# Side-chain edits to a nanobody against an Imm33-like protein

## The starting design

The target is an Imm33-like domain-containing protein from Hymenobacter, possibly a single domain of it.

Target sequence: MAGFESFVEAQQQVCAAFDVEWKPFGFDAIVGVSRNLGQVPPTHGLRLVSEQDGVEWFLWSGEYTDADDFFEPVHASHLIERAPKVIRYLALSSGFRFLIDDAGYEDVWFDEALLLP

Starting nanobody: EVQLVESGGGLVQAGGSLRLSCAASGFSIEDYYGYWYRQAPGKEREWVAAIKDDGSTKYADSVKGRFTISRDNSKNTVYLQMNSLKPEDTAVYYCNVINYEGLFEYTDYWGQGTQVTVSS

Folding the sequences together gives this model.
Amino acid sequence: MAGFESFVEAQQQVCAAFDVEWKPFGFDAIVGVSRNLGQVPPTHGLRLVSEQDGVEWFLWSGEYTDADDFFEPVHASHLIERAPKVIRYLALSSGFRFLIDDAGYEDVWFDEALLLP
Amino acid sequence: EVQLVESGGGLVQAGGSLRLSCAASGFSIEDYYGYWYRQAPGKEREWVAAIKDDGSTKYADSVKGRFTISRDNSKNTVYLQMNSLKPEDTAVYYCNVINYEGLFEYTDYWGQGTQVTVSS
Repeated sequence: MAGFESFVEAQQQVCAAFDVEWKPFGFDAIVGVSRNLGQVPPTHGLRLVSEQDGVEWFLWSGEYTDADDFFEPVHASHLIERAPKVIRYLALSSGFRFLIDDAGYEDVWFDEALLLP
Repeated sequence: EVQLVESGGGLVQAGGSLRLSCAASGFSIEDYYGYWYRQAPGKEREWVAAIKDDGSTKYADSVKGRFTISRDNSKNTVYLQMNSLKPEDTAVYYCNVINYEGLFEYTDYWGQGTQVTVSS
């Protein structure tokens, strides 16, 4: 919990910008990450619905592949070192996704397809 | 063969205008987001403008009010209208298009770039 508190203001700002009620996204939450997350542009994220404490956020950099081990489950605290720029988006609700690059582009949007079973 | 080809670059005096084109062949841009980036000598590539498949647009602060990105799906082309050009706009301009094909999959293509030189 302690190390994550430094990002709460950034999460609150992002939620306010998209008219989303801020709800904390905990330091111990599990996210799916690509092995190369934060190492190559662009970085993507999307939040799916999970009914039973499953992984909701999937985060990757560069090209996606459908390899069975493409996403690795890690605690969100690992993002502090691996990809700190994504943490601000993690309090957005299911259905949100983002794309950021290293050349100044940022896009955050709601994708209804992410809510479908 | 799949290609993106930029054109319309050249030499222009400060205050002038150019229109860049990014023509796609071998695929349809209809479901793609379009982007322009630029890279000046000795500098990192920077994002300039974006247009989504629904036509909505975004611009870098340095070009807002001067540049307009647009698309014409019937011509399979993305455009960048550059007005009130300044010497600091001198760069190679690159076109990039991205399509999201599923929840995680995307396809992107880059052009080879077109030189824009703005003389003072």

Numbering is sequential along each chain and follows no antibody scheme. All structures and binding outcomes here are computed, not measured.

The binder's CDR3 sets Phe104 among target Leu46, Phe58, Trp60, Tyr64 and Phe71. Its framework residues Tyr37 and Trp47 meet the target loop spanning Asp101 to Tyr105, while CDR2 lysines pair with target Asp107. Edits are made to the incumbent, the best design so far, and numbered as binder positions.

## Variant 1: Tyr100Trp and Leu103Phe

Predicted binding moves downward after these CDR3 edits. In the incumbent, Tyr100 rests against target Trp109, while Leu103 touches target Leu114 and makes a backbone hydrogen bond to target Arg97. The variant cannot be placed reliably; the added bulk may be hard to accommodate.

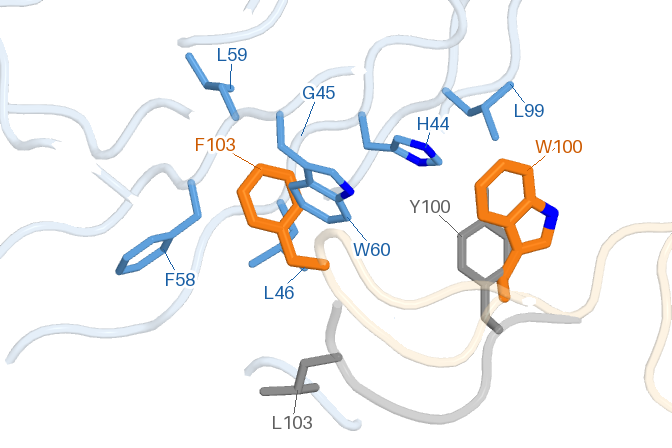
Tyr100Trp and Leu103Phe overlaid on the incumbent's pose near target His44, Leu46 and Trp60, with old side chains gray, new ones orange and target residues blue. Each close-up shows one of several predicted models, with close polar atoms joined by dashes; some don't hold up in repeat predictions, and the text doesn't count them.

## Variant 2: Lys58Ile and Leu103Tyr

The modelled hold is neither firmer nor looser, so the incumbent stays. The pose differs, however. In CDR2, Ile58 gives up lysine's bonds to target Glu106 and Asp107 and lies against target Ala103. Tyr103 shifts to target Trp109 and the backbone of Asp107. The new contacts may offset those lost.

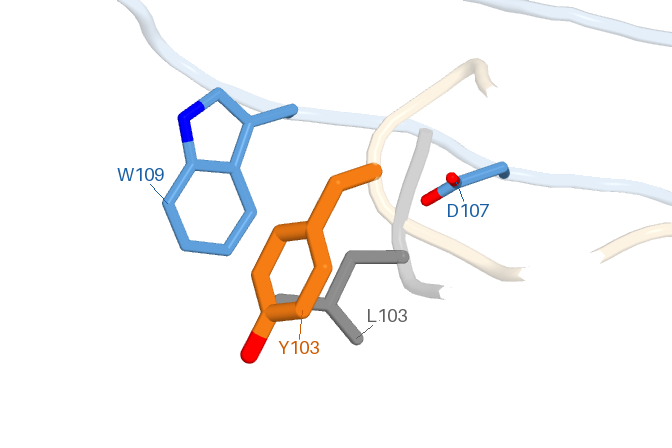
Leu103Tyr beside target Asp107 and Trp109, with the incumbent laid onto the new pose.

## Variant 3: Phe104Ser and Tyr106Trp

This variant is predicted to associate less readily than the incumbent, and its pose is uncertain. Serine probably leaves Phe104's hydrophobic pocket unfilled. Tryptophan also replaces a CDR3 tyrosine that touches target His44 and hydrogen-bonds to the Gly62 backbone, so either edit could be responsible.

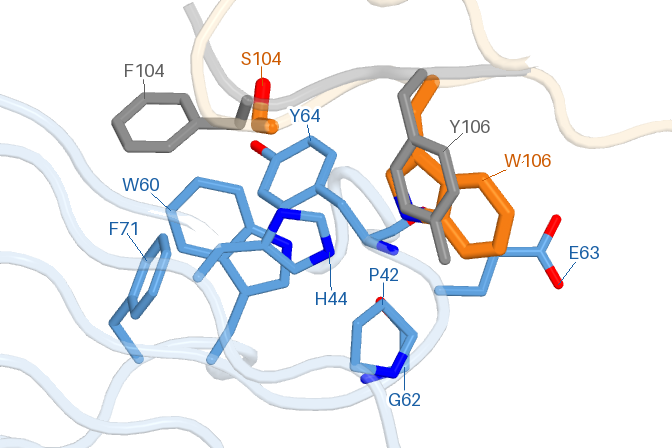
Phe104Ser and Tyr106Trp overlaid on the incumbent's pose near target His44, Trp60 and Tyr64.

## Variant 4: Phe104Tyr and Tyr106Trp

This pair should bind less avidly, according to the model, which again finds no dependable pose. Restoring a ring at 104 brings no rescue. Its hydroxyl may suit the nonpolar pocket poorly, or Trp106 may be the shared problem.

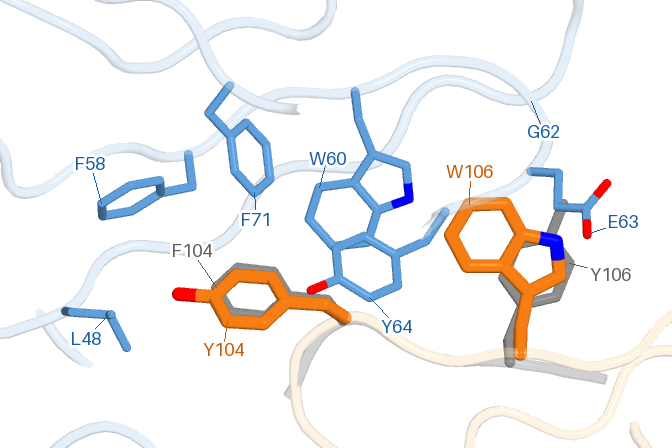
Phe104Tyr and Tyr106Trp near target Trp60, Gly62 and Tyr64.

## Variant 5: Lys52Tyr and Phe104Leu

Computed binding declines, and placement is unreliable. Tyrosine cannot reproduce the salt bridge from CDR2 Lys52 to target Asp107, and leucine offers the aromatic pocket less surface than phenylalanine. Both losses may contribute.

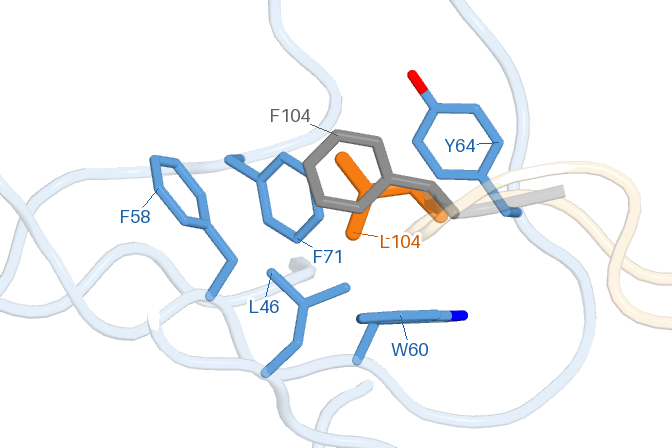
Phe104Leu overlaid on the incumbent's pose among target Leu46, Trp60 and Phe71.

## Variant 6: Lys52Glu and Phe104Leu

The predicted hold is looser than the incumbent's, with no trustworthy pose. Glutamate would face target Asp107 with a like charge, although its effect cannot be separated from that of Leu104.

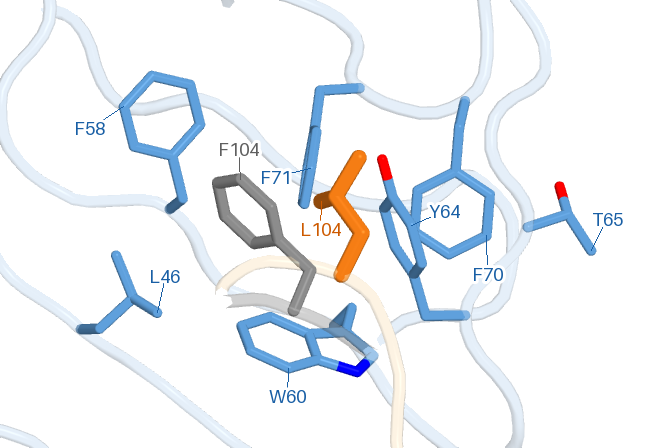
Phe104Leu overlaid on the incumbent's pose near target Phe58, Tyr64 and Phe71.

## Variant 7: Tyr100Trp and Tyr106Ile

The model expects less ready association and cannot settle on a pose. Trp100 enlarges the ring next to target Trp109, while Ile106 removes the ring beside target His44. Either could disturb the seating of CDR3.

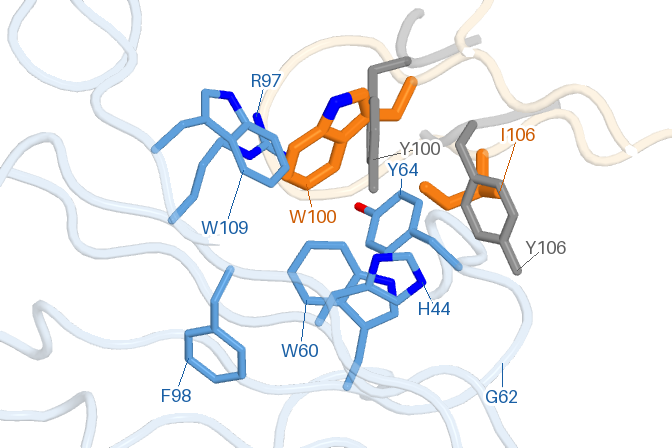
Tyr100Trp and Tyr106Ile overlaid on the incumbent's pose near target His44 and Trp109.

## Variant 8: Tyr33Val and Phe104Val

This variant is expected to bind less avidly, and its position is unresolved. CDR1 Tyr33 only grazes target Asp107 and Trp109, so shrinking the well-enclosed Phe104 seems the likelier cause.

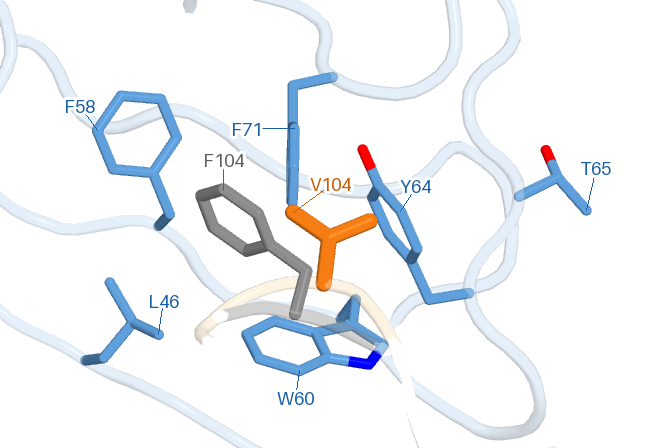
Phe104Val overlaid on the incumbent's pose among target Leu46, Trp60 and Tyr64.

## Variant 9: Tyr35Asn and Asp108Ser

Predicted binding rises sharply, and both edits enter the incumbent. In CDR1, Asn35 keeps tyrosine's contact with target Tyr105, a ring that now gains binder Ile98 as a neighbor and loses binder Ala50. CDR3 position 108 has no persistent target contact before or after. A smaller residue at 35 may let the ring settle, and removing a negative charge may suit this acidic target, but neither effect is isolated.

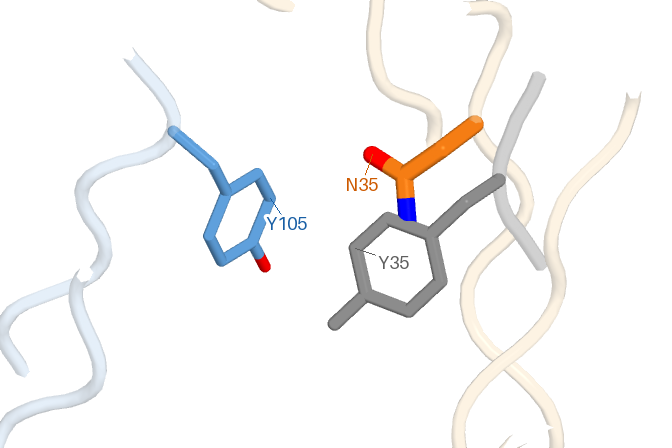
Tyr35Asn beside target Tyr105.

## Variant 10: Tyr33Arg and Tyr100Asp

The computed hold is about as firm as the new incumbent's, and neither edit is kept. Arg33 turns glancing contacts into a hydrogen bond with target Tyr105 and a salt bridge with Asp107. Asp100 still meets target Trp109 but loses Leu99. Gain and loss may cancel.

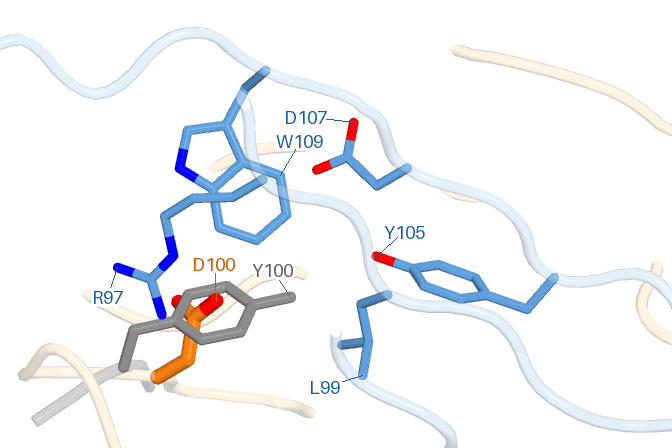
Tyr100Asp near target Leu99 and Trp109.

## Variant 11: Leu103Ile and Phe104Leu

This variant is predicted to associate about as readily as the incumbent, which stays. The pose changes: both residues leave their former partners, including the aromatic pocket, for target Trp109. The tie therefore does not show that leucine fills the pocket as well as phenylalanine.

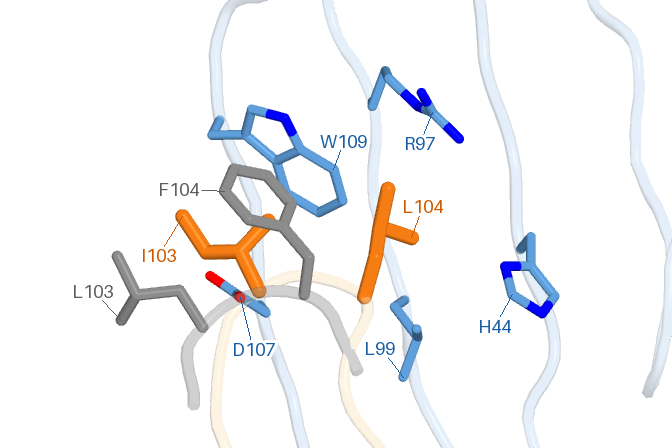
Leu103Ile and Phe104Leu near target Trp109, with the incumbent laid onto the new pose.

## Variant 12: Ile98Ala and Phe104Leu

This pair should bind far less avidly, by the model's estimate. In CDR3, Ala98 no longer holds target Tyr105, and Leu104 keeps target Trp60 and Tyr64 but loses Leu46 and Phe71. Binder Tyr100 also leaves target Trp109. Thinner packing at both patches plausibly explains the drop.

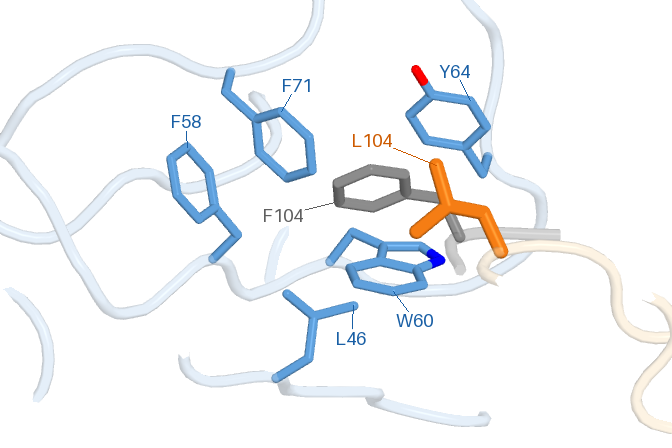
Phe104Leu among target Leu46, Trp60, Tyr64 and Phe71.

## Variant 13: Leu103Ile and Glu105Val

Modelled binding falls. Ile103 retains the backbone bond to target Arg97 and contact with Leu114, but loses Ala113. CDR3 Val105 merely brushes target Tyr64, where glutamate has no lasting contact. These small differences do not clearly explain the result.

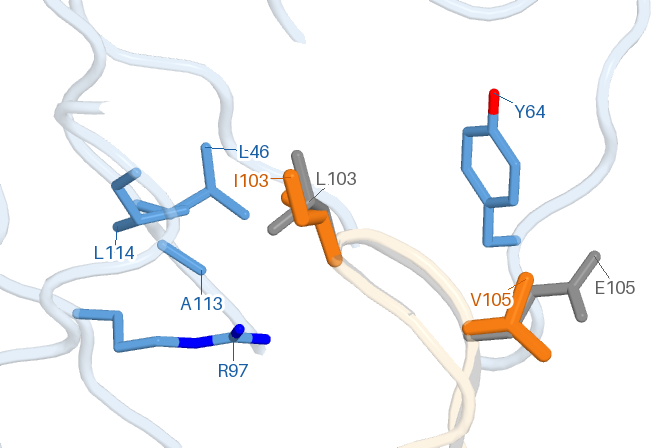
Leu103Ile and Glu105Val near target Tyr64, Arg97 and Leu114.

## Variant 14: Lys52Arg and Gly102Pro

The predicted hold is firmer, and both edits are carried forward. Arg52 preserves the salt bridge to target Asp107, and CDR3 Pro102, like glycine, only skims target Arg97. Backbone bonding to Arg97 passes from binder Leu103, which now leans against it, to binder Tyr100 and Glu101. Proline may stiffen the loop favorably, though arginine could equally contribute.

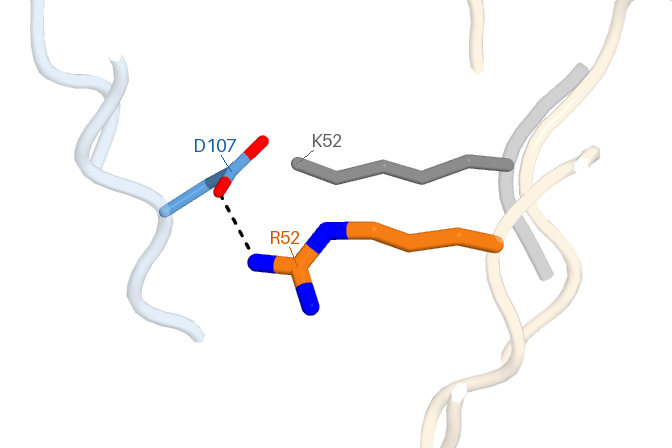
Lys52Arg beside target Asp107.

## Variant 15: Lys58His and Leu103Tyr

The model has this variant associating far less readily. His58 loses the salt bridge and backbone hydrogen bond that lysine now makes with target Glu106. Tyr103 keeps target Leu114 and gains a backbone bond to Arg97, but loses Leu46. Binder Tyr100 also leaves target Tyr105 and Asp107. A new bond from binder Arg52 to the target Val108 backbone apparently cannot compensate.

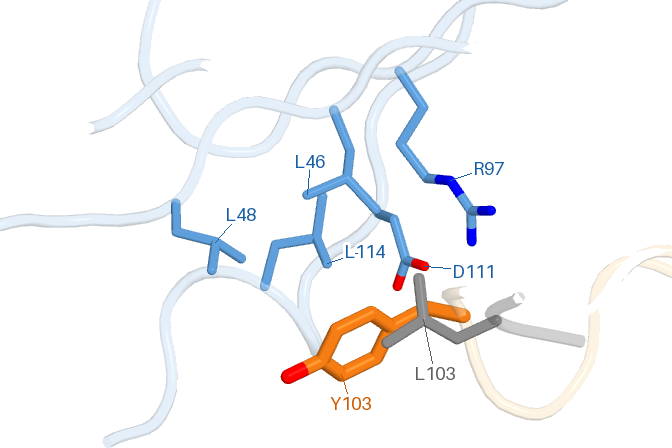
Leu103Tyr near target Leu46, Arg97 and Leu114.

## Variant 16: Tyr33Trp and Ile98Trp

This variant should bind more avidly, according to the prediction, and becomes the incumbent. Trp33 lies against target Asp107 and Trp109, where tyrosine only brushes the surface. Trp98 extends isoleucine's contact with target Tyr105 to Leu99 and Trp109. Binder Ala50 and Lys58 join in around Tyr105, and Arg52 bonds to the target Val108 backbone, while Tyr100 gives up target Tyr105 and its backbone bond to Arg97. The broad indole rings probably cover this strand surface more fully.

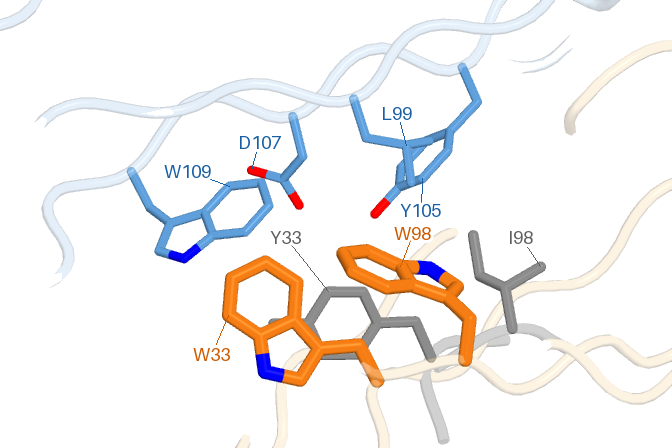
Tyr33Trp and Ile98Trp against target Leu99, Tyr105, Asp107 and Trp109.

## The best design

Variant 16 is best overall, with a confidently modelled interface and predicted binding far above the start. It carries Tyr33Trp, Tyr35Asn, Lys52Arg, Ile98Trp, Gly102Pro and Asp108Ser.

Final nanobody: EVQLVESGGGLVQAGGSLRLSCAASGFSIEDYWGNWYRQAPGKEREWVAAIRDDGSTKYADSVKGRFTISRDNSKNTVYLQMNSLKPEDTAVYYCNVWNYEPLFEYTSYWGQGTQVTVSS

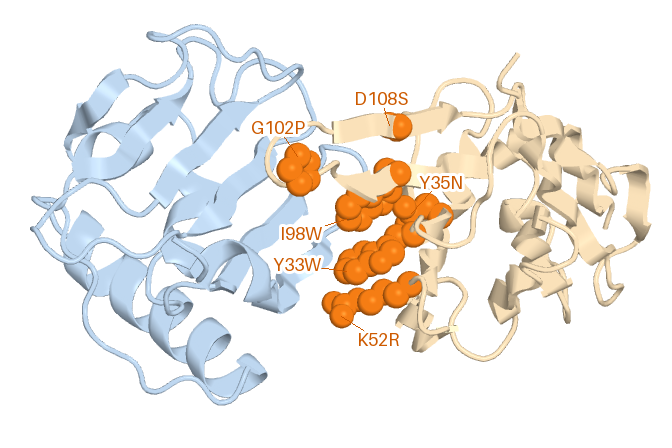
The final complex, with the target pale blue, the binder pale orange and side chains differing from the start as orange spheres.

## What the target wants

The predictions favor covering two hydrophobic patches. Binder Phe104 fills the pocket of target Leu46, Trp60, Tyr64 and Phe71, flanked by binder Leu103 and Tyr106. Binder Trp33, Trp98 and Tyr100 cover the surface around target Leu99, Tyr105 and Trp109, with the smaller Asn35 alongside. Positive side chains at binder 52 and 58 complement target Glu106 and Asp107, while the unedited framework Tyr37 and Trp47 hold the adjoining target loop. Binder Pro102 and Ser108 accompany predicted gains without making substantial contacts.

The predictions argue against replacing binder Phe104, shrinking 98, removing the positive charge at 52 or 58, and placing tryptophan at 100 or 106. Because all edits come in pairs, these preferences for individual positions remain inferences.